The target is Coenzyme Q-binding protein COQ10 START domain-containing protein.

Target sequence: MAITVSIELNRELEIPGGYDEVFDLLADVPRSASHFPKVHKLTDLGENAYRWEMEKVGVDKHAIQSVYACKYHSDKDAGRITWEPVKGEGNGVVSGSWTIKSRGDNATAVKFQTSAELTVPLPSLLKLAISPVIKHEFNSLVDTYMNNLKKAF

Starting minibinder: DEEEELKKKKEELLELLETVKKALKKALREFADKNGDENVDEYLKMLDEMFEKFKDKIRESDDDKEDLSDLFFVPILAMLSKFLDLIEEIDDDQ

Here is the predicted structure of the unmutated complex.
């Protein structure tokens, strides 16, 4: 009695900040996460792994909450940050990357890529109704995240 | 400019609401047929009316874009919760 929703998205943007400042913000997971909307709790698991607990949405016994953990790897010389799932840390499996390139003293190009699978405790007959809602919400959260990152510089 | 972006977001949400409504009505028809429930037409009419009320709220909003998401996501989950309660009642009668 569960629905799995798969989401893949990509975003490209130019941040009005220098390469070092942008990279350091994105590589600092708690600092980067402070720009992501609707994060209820971020837990440091050690070894640069973090569990994300998003705000619960819904009513009564049918509330939905996204919970997932990722281990992060940074390579500043390559301009790359990646994350891979940590097992057993919730109902989500999330991976992705930042690709970060300088565009001058006060401009940095970034590419955001993420893949996510979220399993929610709803019967399969609701898959066609809930999947587009979850996908829309995730895209909206990421759009806000991108806007907040731009505003931070 | 902001007026045009708001109009575009409203259109996107109205289309998404229609998609959700159609999916729920299809699920309800299939479930009711499987269980021989004769009240399905009443439930379908209730869904139509509820979704029209949500669409009207989206159309009438002149607030910023963040309020539109709250007008959409939370009520949809509430309707899904009520739909599941209904399904549970029908299943229990068997």

All structures and binding effects here are computed, not measured.

Round 1 makes the binder substitutions Leu16Met/Phe73Leu/Leu77Arg. Leu16 rests on the target's Pro132 and His136, Phe73 on its Val57, Val133 and Glu137, and Leu77 on its Val57 and Gly58. On a quick pass, the prediction is that binding suffers badly. No reliable binding mode emerges, perhaps because arginine brings charge to a greasy patch while position 73 loses its ring. The starting design remains the reference, the best so far and the base for each round.

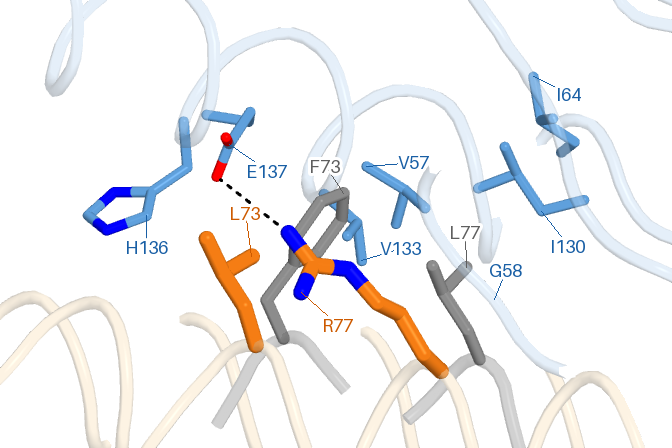
Leu77Arg and Phe73Leu near target Val57, Val133 and Glu137, with old side chains gray, new ones orange and target residues blue. Only one of the repeated predictions is pictured each time, with dashes for its possible hydrogen bonds; the discussion ignores those that don't recur across predictions.

Round 2 tries Leu16Phe/Leu24Val/Val74Ala. Leu24, on the binder's first helix with Leu16, meets target Ala129, while Val74 grazes target Val57. Per the model, this probably lowers affinity sharply. The binder cannot be placed with certainty, so contacts offer no explanation.

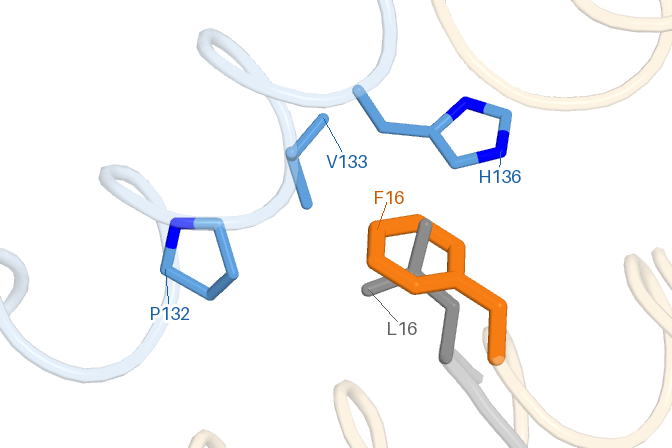
Leu16Phe beside target Pro132, Val133 and His136.

Round 3 alters the first helix with Glu12Lys/Leu16Phe/Ala27Pro. Glu12 skims target His136, and Ala27 target Leu125. Under these substitutions, predicted binding is far worse. The complex is again uncertain, and proline may disrupt the helix.

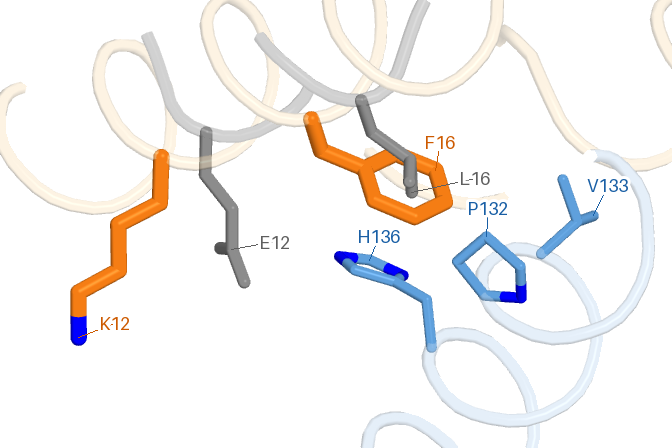
Leu16Phe and Glu12Lys with target Pro132 and His136.

Round 4 brings Leu77Phe/Leu80Phe/Leu84Ile to the third helix. Leu77 lies against the target's Val57 and Gly58, Leu80 against its Ile130, and Leu84 against its His62, Pro123 and Leu126. This variant gains predicted affinity and becomes the reference. All three positions keep their partners, while Phe77 adds target Ile64 and Val133, and Phe80 adds target Ala129 and Val133. The rings plausibly fill this hydrophobic surface better, though no substitution is tested alone.

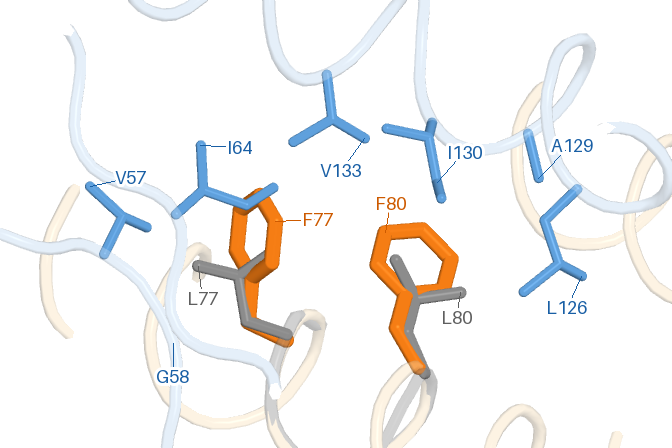
Leu77Phe and Leu80Phe among target Val57, Ile64, Ala129, Ile130 and Val133.

Round 5 tests Val40Leu/Leu71Met/Ile76Ser. Only Ile76 consistently touches the target, at Val133. At first glance, the set seems binding-neutral in the model, and it is not kept. Ser76 still reaches Val133, and binder Lys9 gains a hydrogen bond to target His136, while binder Asp85 loses its salt bridge to target Lys61. Such shifts may cancel out.

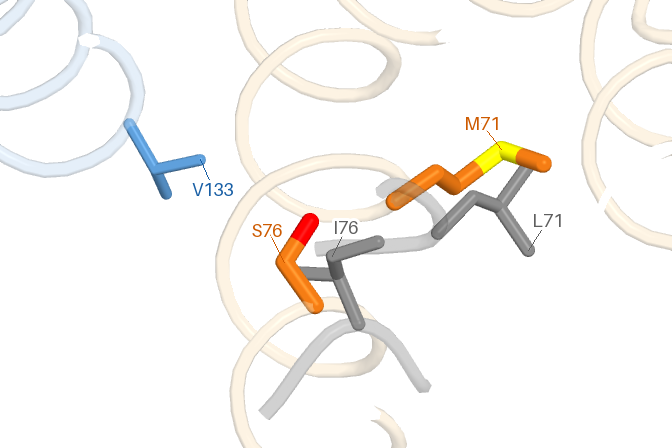
Ile76Ser and Leu71Met with target Val133.

Round 6 is Ala27Trp/Ser69His/Asp70Ala. Ala27 sits against target Leu125, while Ser69 and Asp70 brush target Ser140 and Lys38, respectively. The model says this probably cuts affinity steeply. It finds no convincing complex, possibly because tryptophan needs far more room than alanine.

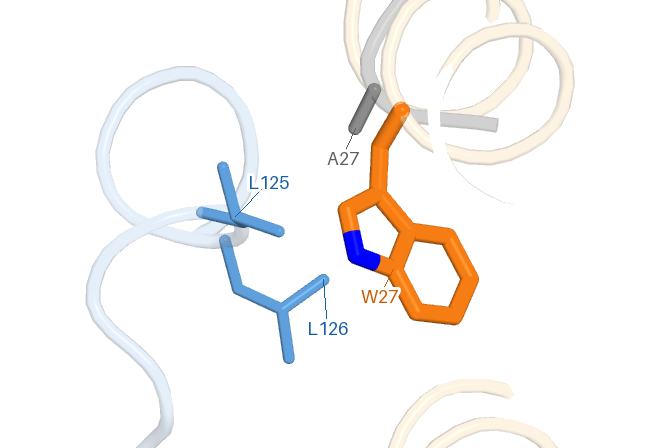
Ala27Trp near target Leu125 and Leu126.

Round 7 introduces Leu16Thr/Asp70Glu/Phe73His. Leu16 covers the target's Pro132 and His136, Asp70 just reaches its Lys38, and Phe73 leans on its Val133 and Glu137. With these changes, computed binding is much worse. His73 hydrogen-bonds to Glu137 but leaves Val133, and Thr16 lets go of His136. The polar bond apparently cannot repay the lost packing.

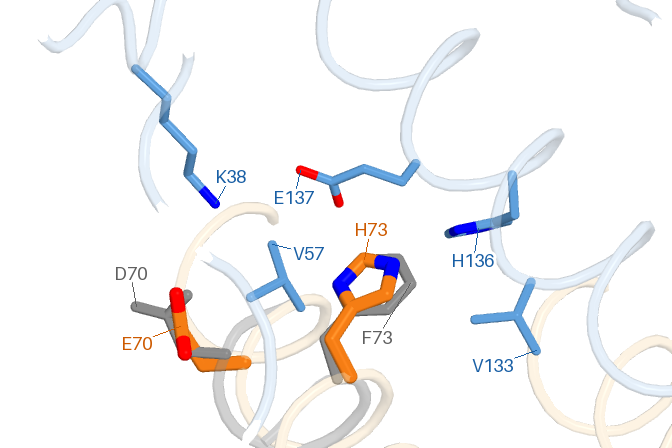
Phe73His and Asp70Glu with target Lys38, Val133 and Glu137.

Round 8 enlarges three small residues with Ala23Val/Ala27Trp/Ser81Tyr. Ala23 nestles against target Leu128 and Ala129, Ala27 against target Leu125, and Ser81 against target His62. The variant is predicted to lose a great deal of affinity. Its placement is unresolved, and crowding is a reasonable guess.

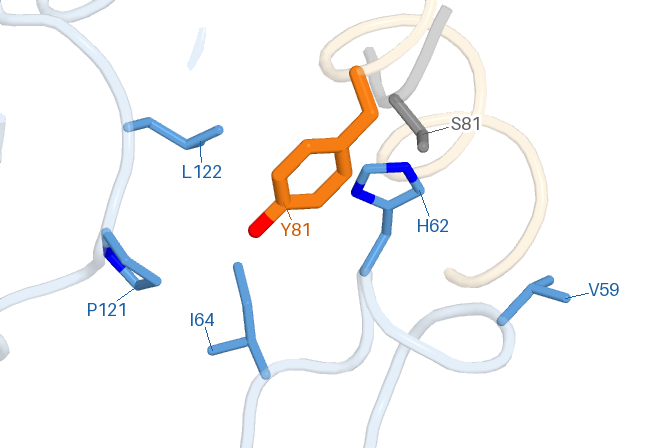
Ser81Tyr near target Val59, His62 and Ile64.

Round 9 tries Phe31Gln/Met46Glu/Leu86Met. Phe31 touches target Leu125, and the other two have no lasting target partner. A quick read of the prediction suggests little change in binding, so the reference stands. Gln31 gives up Leu125, which suggests that contact is dispensable or offset by others, such as binder Phe73 meeting target Val57.

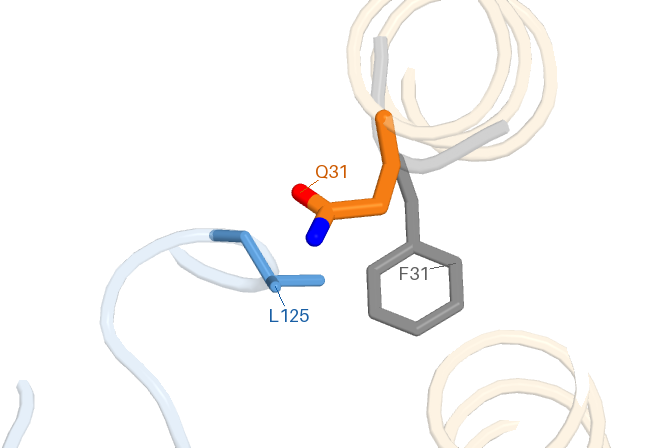
Phe31Gln beside target Leu125.

Round 10 makes Ala23Lys/Ser69Val/Glu88Ala. Ala23 contacts the target's Leu128 and Ala129, Ser69 grazes its Ser140, and Glu88 lies at the fringe of its Lys61 and His62. Per the model, this probably lowers affinity. Lys23 adds target Pro132 and Val69 finds target Lys38, but Ala88 disengages and binder Phe77 slips off target Val133. The long lysine may shift the packing, and removing an acid near Lys61 may also cost something.

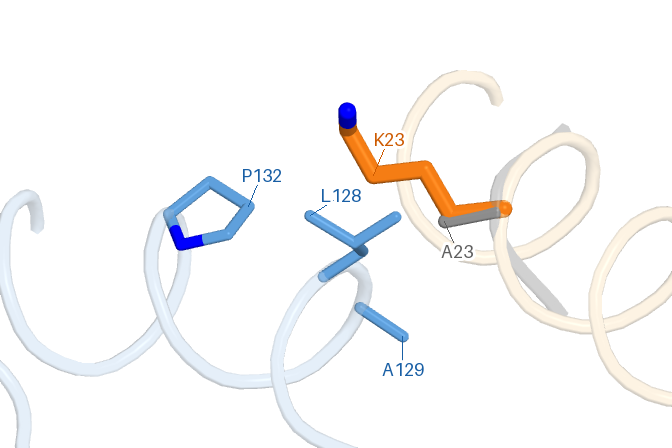
Ala23Lys with target Leu128, Ala129 and Pro132.

Round 11 tests Val20Leu/Leu24Phe/Asp70Glu. Val20 lightly touches target Ala129 and Val133, Leu24 presses on that same alanine, and Asp70 skims target Lys38. Under this trio, modelled binding is far worse. No dependable arrangement appears, perhaps because the larger side chains push the first helix away.

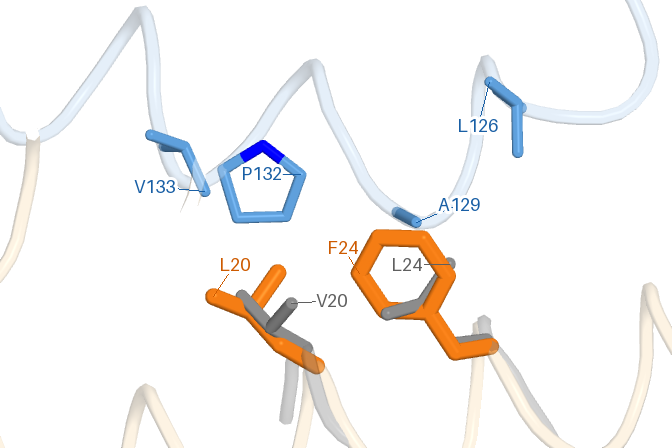
Val20Leu and Leu24Phe near target Ala129 and Val133.

Round 12 is Val20Asp/Asp70Glu/Ala78Phe. All three original residues make only glancing contact, Ala78 with target Val59. The variant loses much of its computed affinity. The model settles on no clear complex, and placing aspartate's charge beside target Ala129 and Val133 is one plausible penalty.

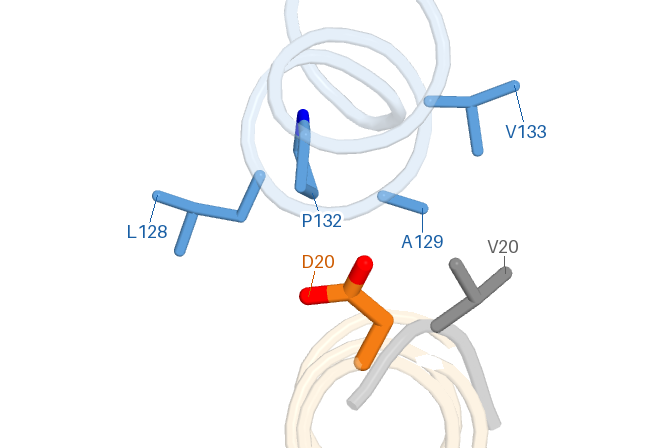
Val20Asp, overlaid on the reference's pose, near target Ala129 and Val133.

Round 13 introduces Ala23Leu/Glu66Val/Ser69Tyr. Ala23 faces target Leu128 and Ala129, Ser69 brushes target Ser140, and Glu66 sits in a loop without a regular target partner. A first look at the prediction suggests severe harm to binding. The binder's position is uncertain, though bulk at 23 or 69 could be responsible.

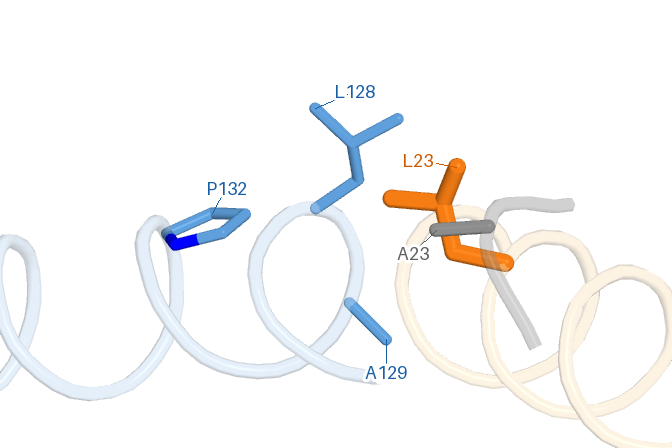
Ala23Leu beside target Leu128, Ala129 and Pro132.

Round 14 tries Leu24Val/Phe31Met/Ile84Leu. Leu24 meets the target's Ala129, Phe31 its Leu125, and Ile84 its His62, Pro123 and Leu126. According to the model, affinity probably falls a long way. Leu84 keeps the same partners, but Val24 hardly reaches Ala129, and binder Met31 and Ile87 both lose Leu125. Since Round 9 tolerates losing Phe31, the shorter residue at 24 is a likelier suspect, though unproven.

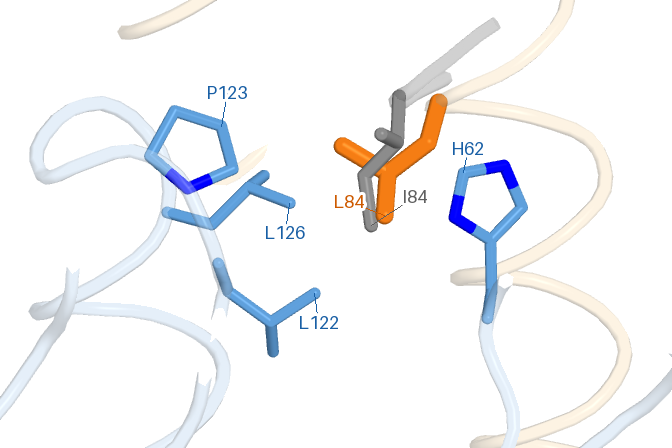
Ile84Leu among target His62, Pro123 and Leu126.

Round 15 makes Glu60Ala/Phe83Val/Ile87Leu. Glu60, on the second helix, has no stable target contact, while Phe83 and Ile87, on the third, touch target Leu126 and Leu125, respectively. Under these substitutions, predicted binding is better, and the variant becomes the reference. Val83 holds on to Leu126, and Leu87 spans both target leucines. Trimming position 83 may make room for Leu87, although a contribution from Ala60 cannot be excluded.

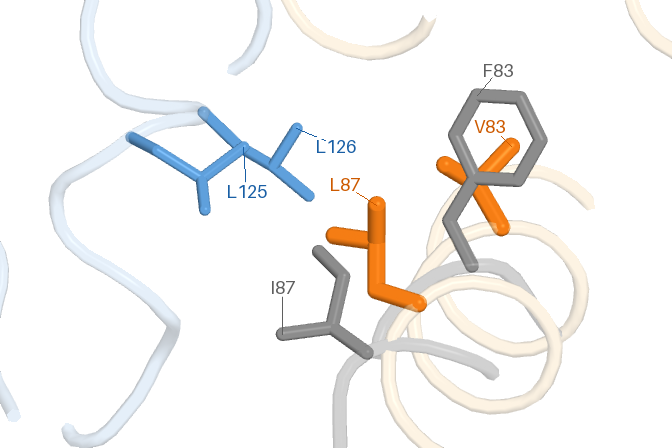
Ile87Leu and Phe83Val with target Leu125 and Leu126.

The best design overall combines Leu77Phe/Leu80Phe/Leu84Ile with Glu60Ala/Phe83Val/Ile87Leu. It has a confidently modelled interface and is predicted to bind far better than the start.

Final sequence: DEEEELKKKKEELLELLETVKKALKKALREFADKNGDENVDEYLKMLDEMFEKFKDKIRASDDDKEDLSDLFFVPIFAMFSKVIDLLEEIDDDQ

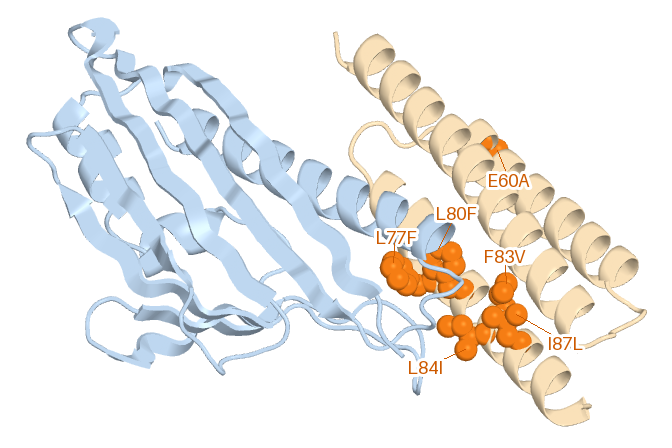
The whole final complex, with the target pale blue, the binder pale orange and side chains that differ from the start as orange spheres.

The predictions favor a binder that lays two helices over the target's largely hydrophobic stretch from Leu125 to Val133. On the binder's third helix, they prefer phenylalanines at 73, 77 and 80 around target Val133, and branched aliphatic residues at 83, 84 and 87 around target Leu126. Acidic residues complete the interface, with binder Asp70 pairing with target Lys38, and binder Asp85 and Glu88 with target Lys61. On the first helix, they favor keeping leucines at 16 and 24 and alanines at 23 and 27.

Because substitutions always come in groups, the cautions are inferences too. The predictions argue against extra bulk at binder positions 20, 23, 27 and 81, charge at 20 or 77, proline within the first helix, and trading the packing at 16 and 73 for polar side chains.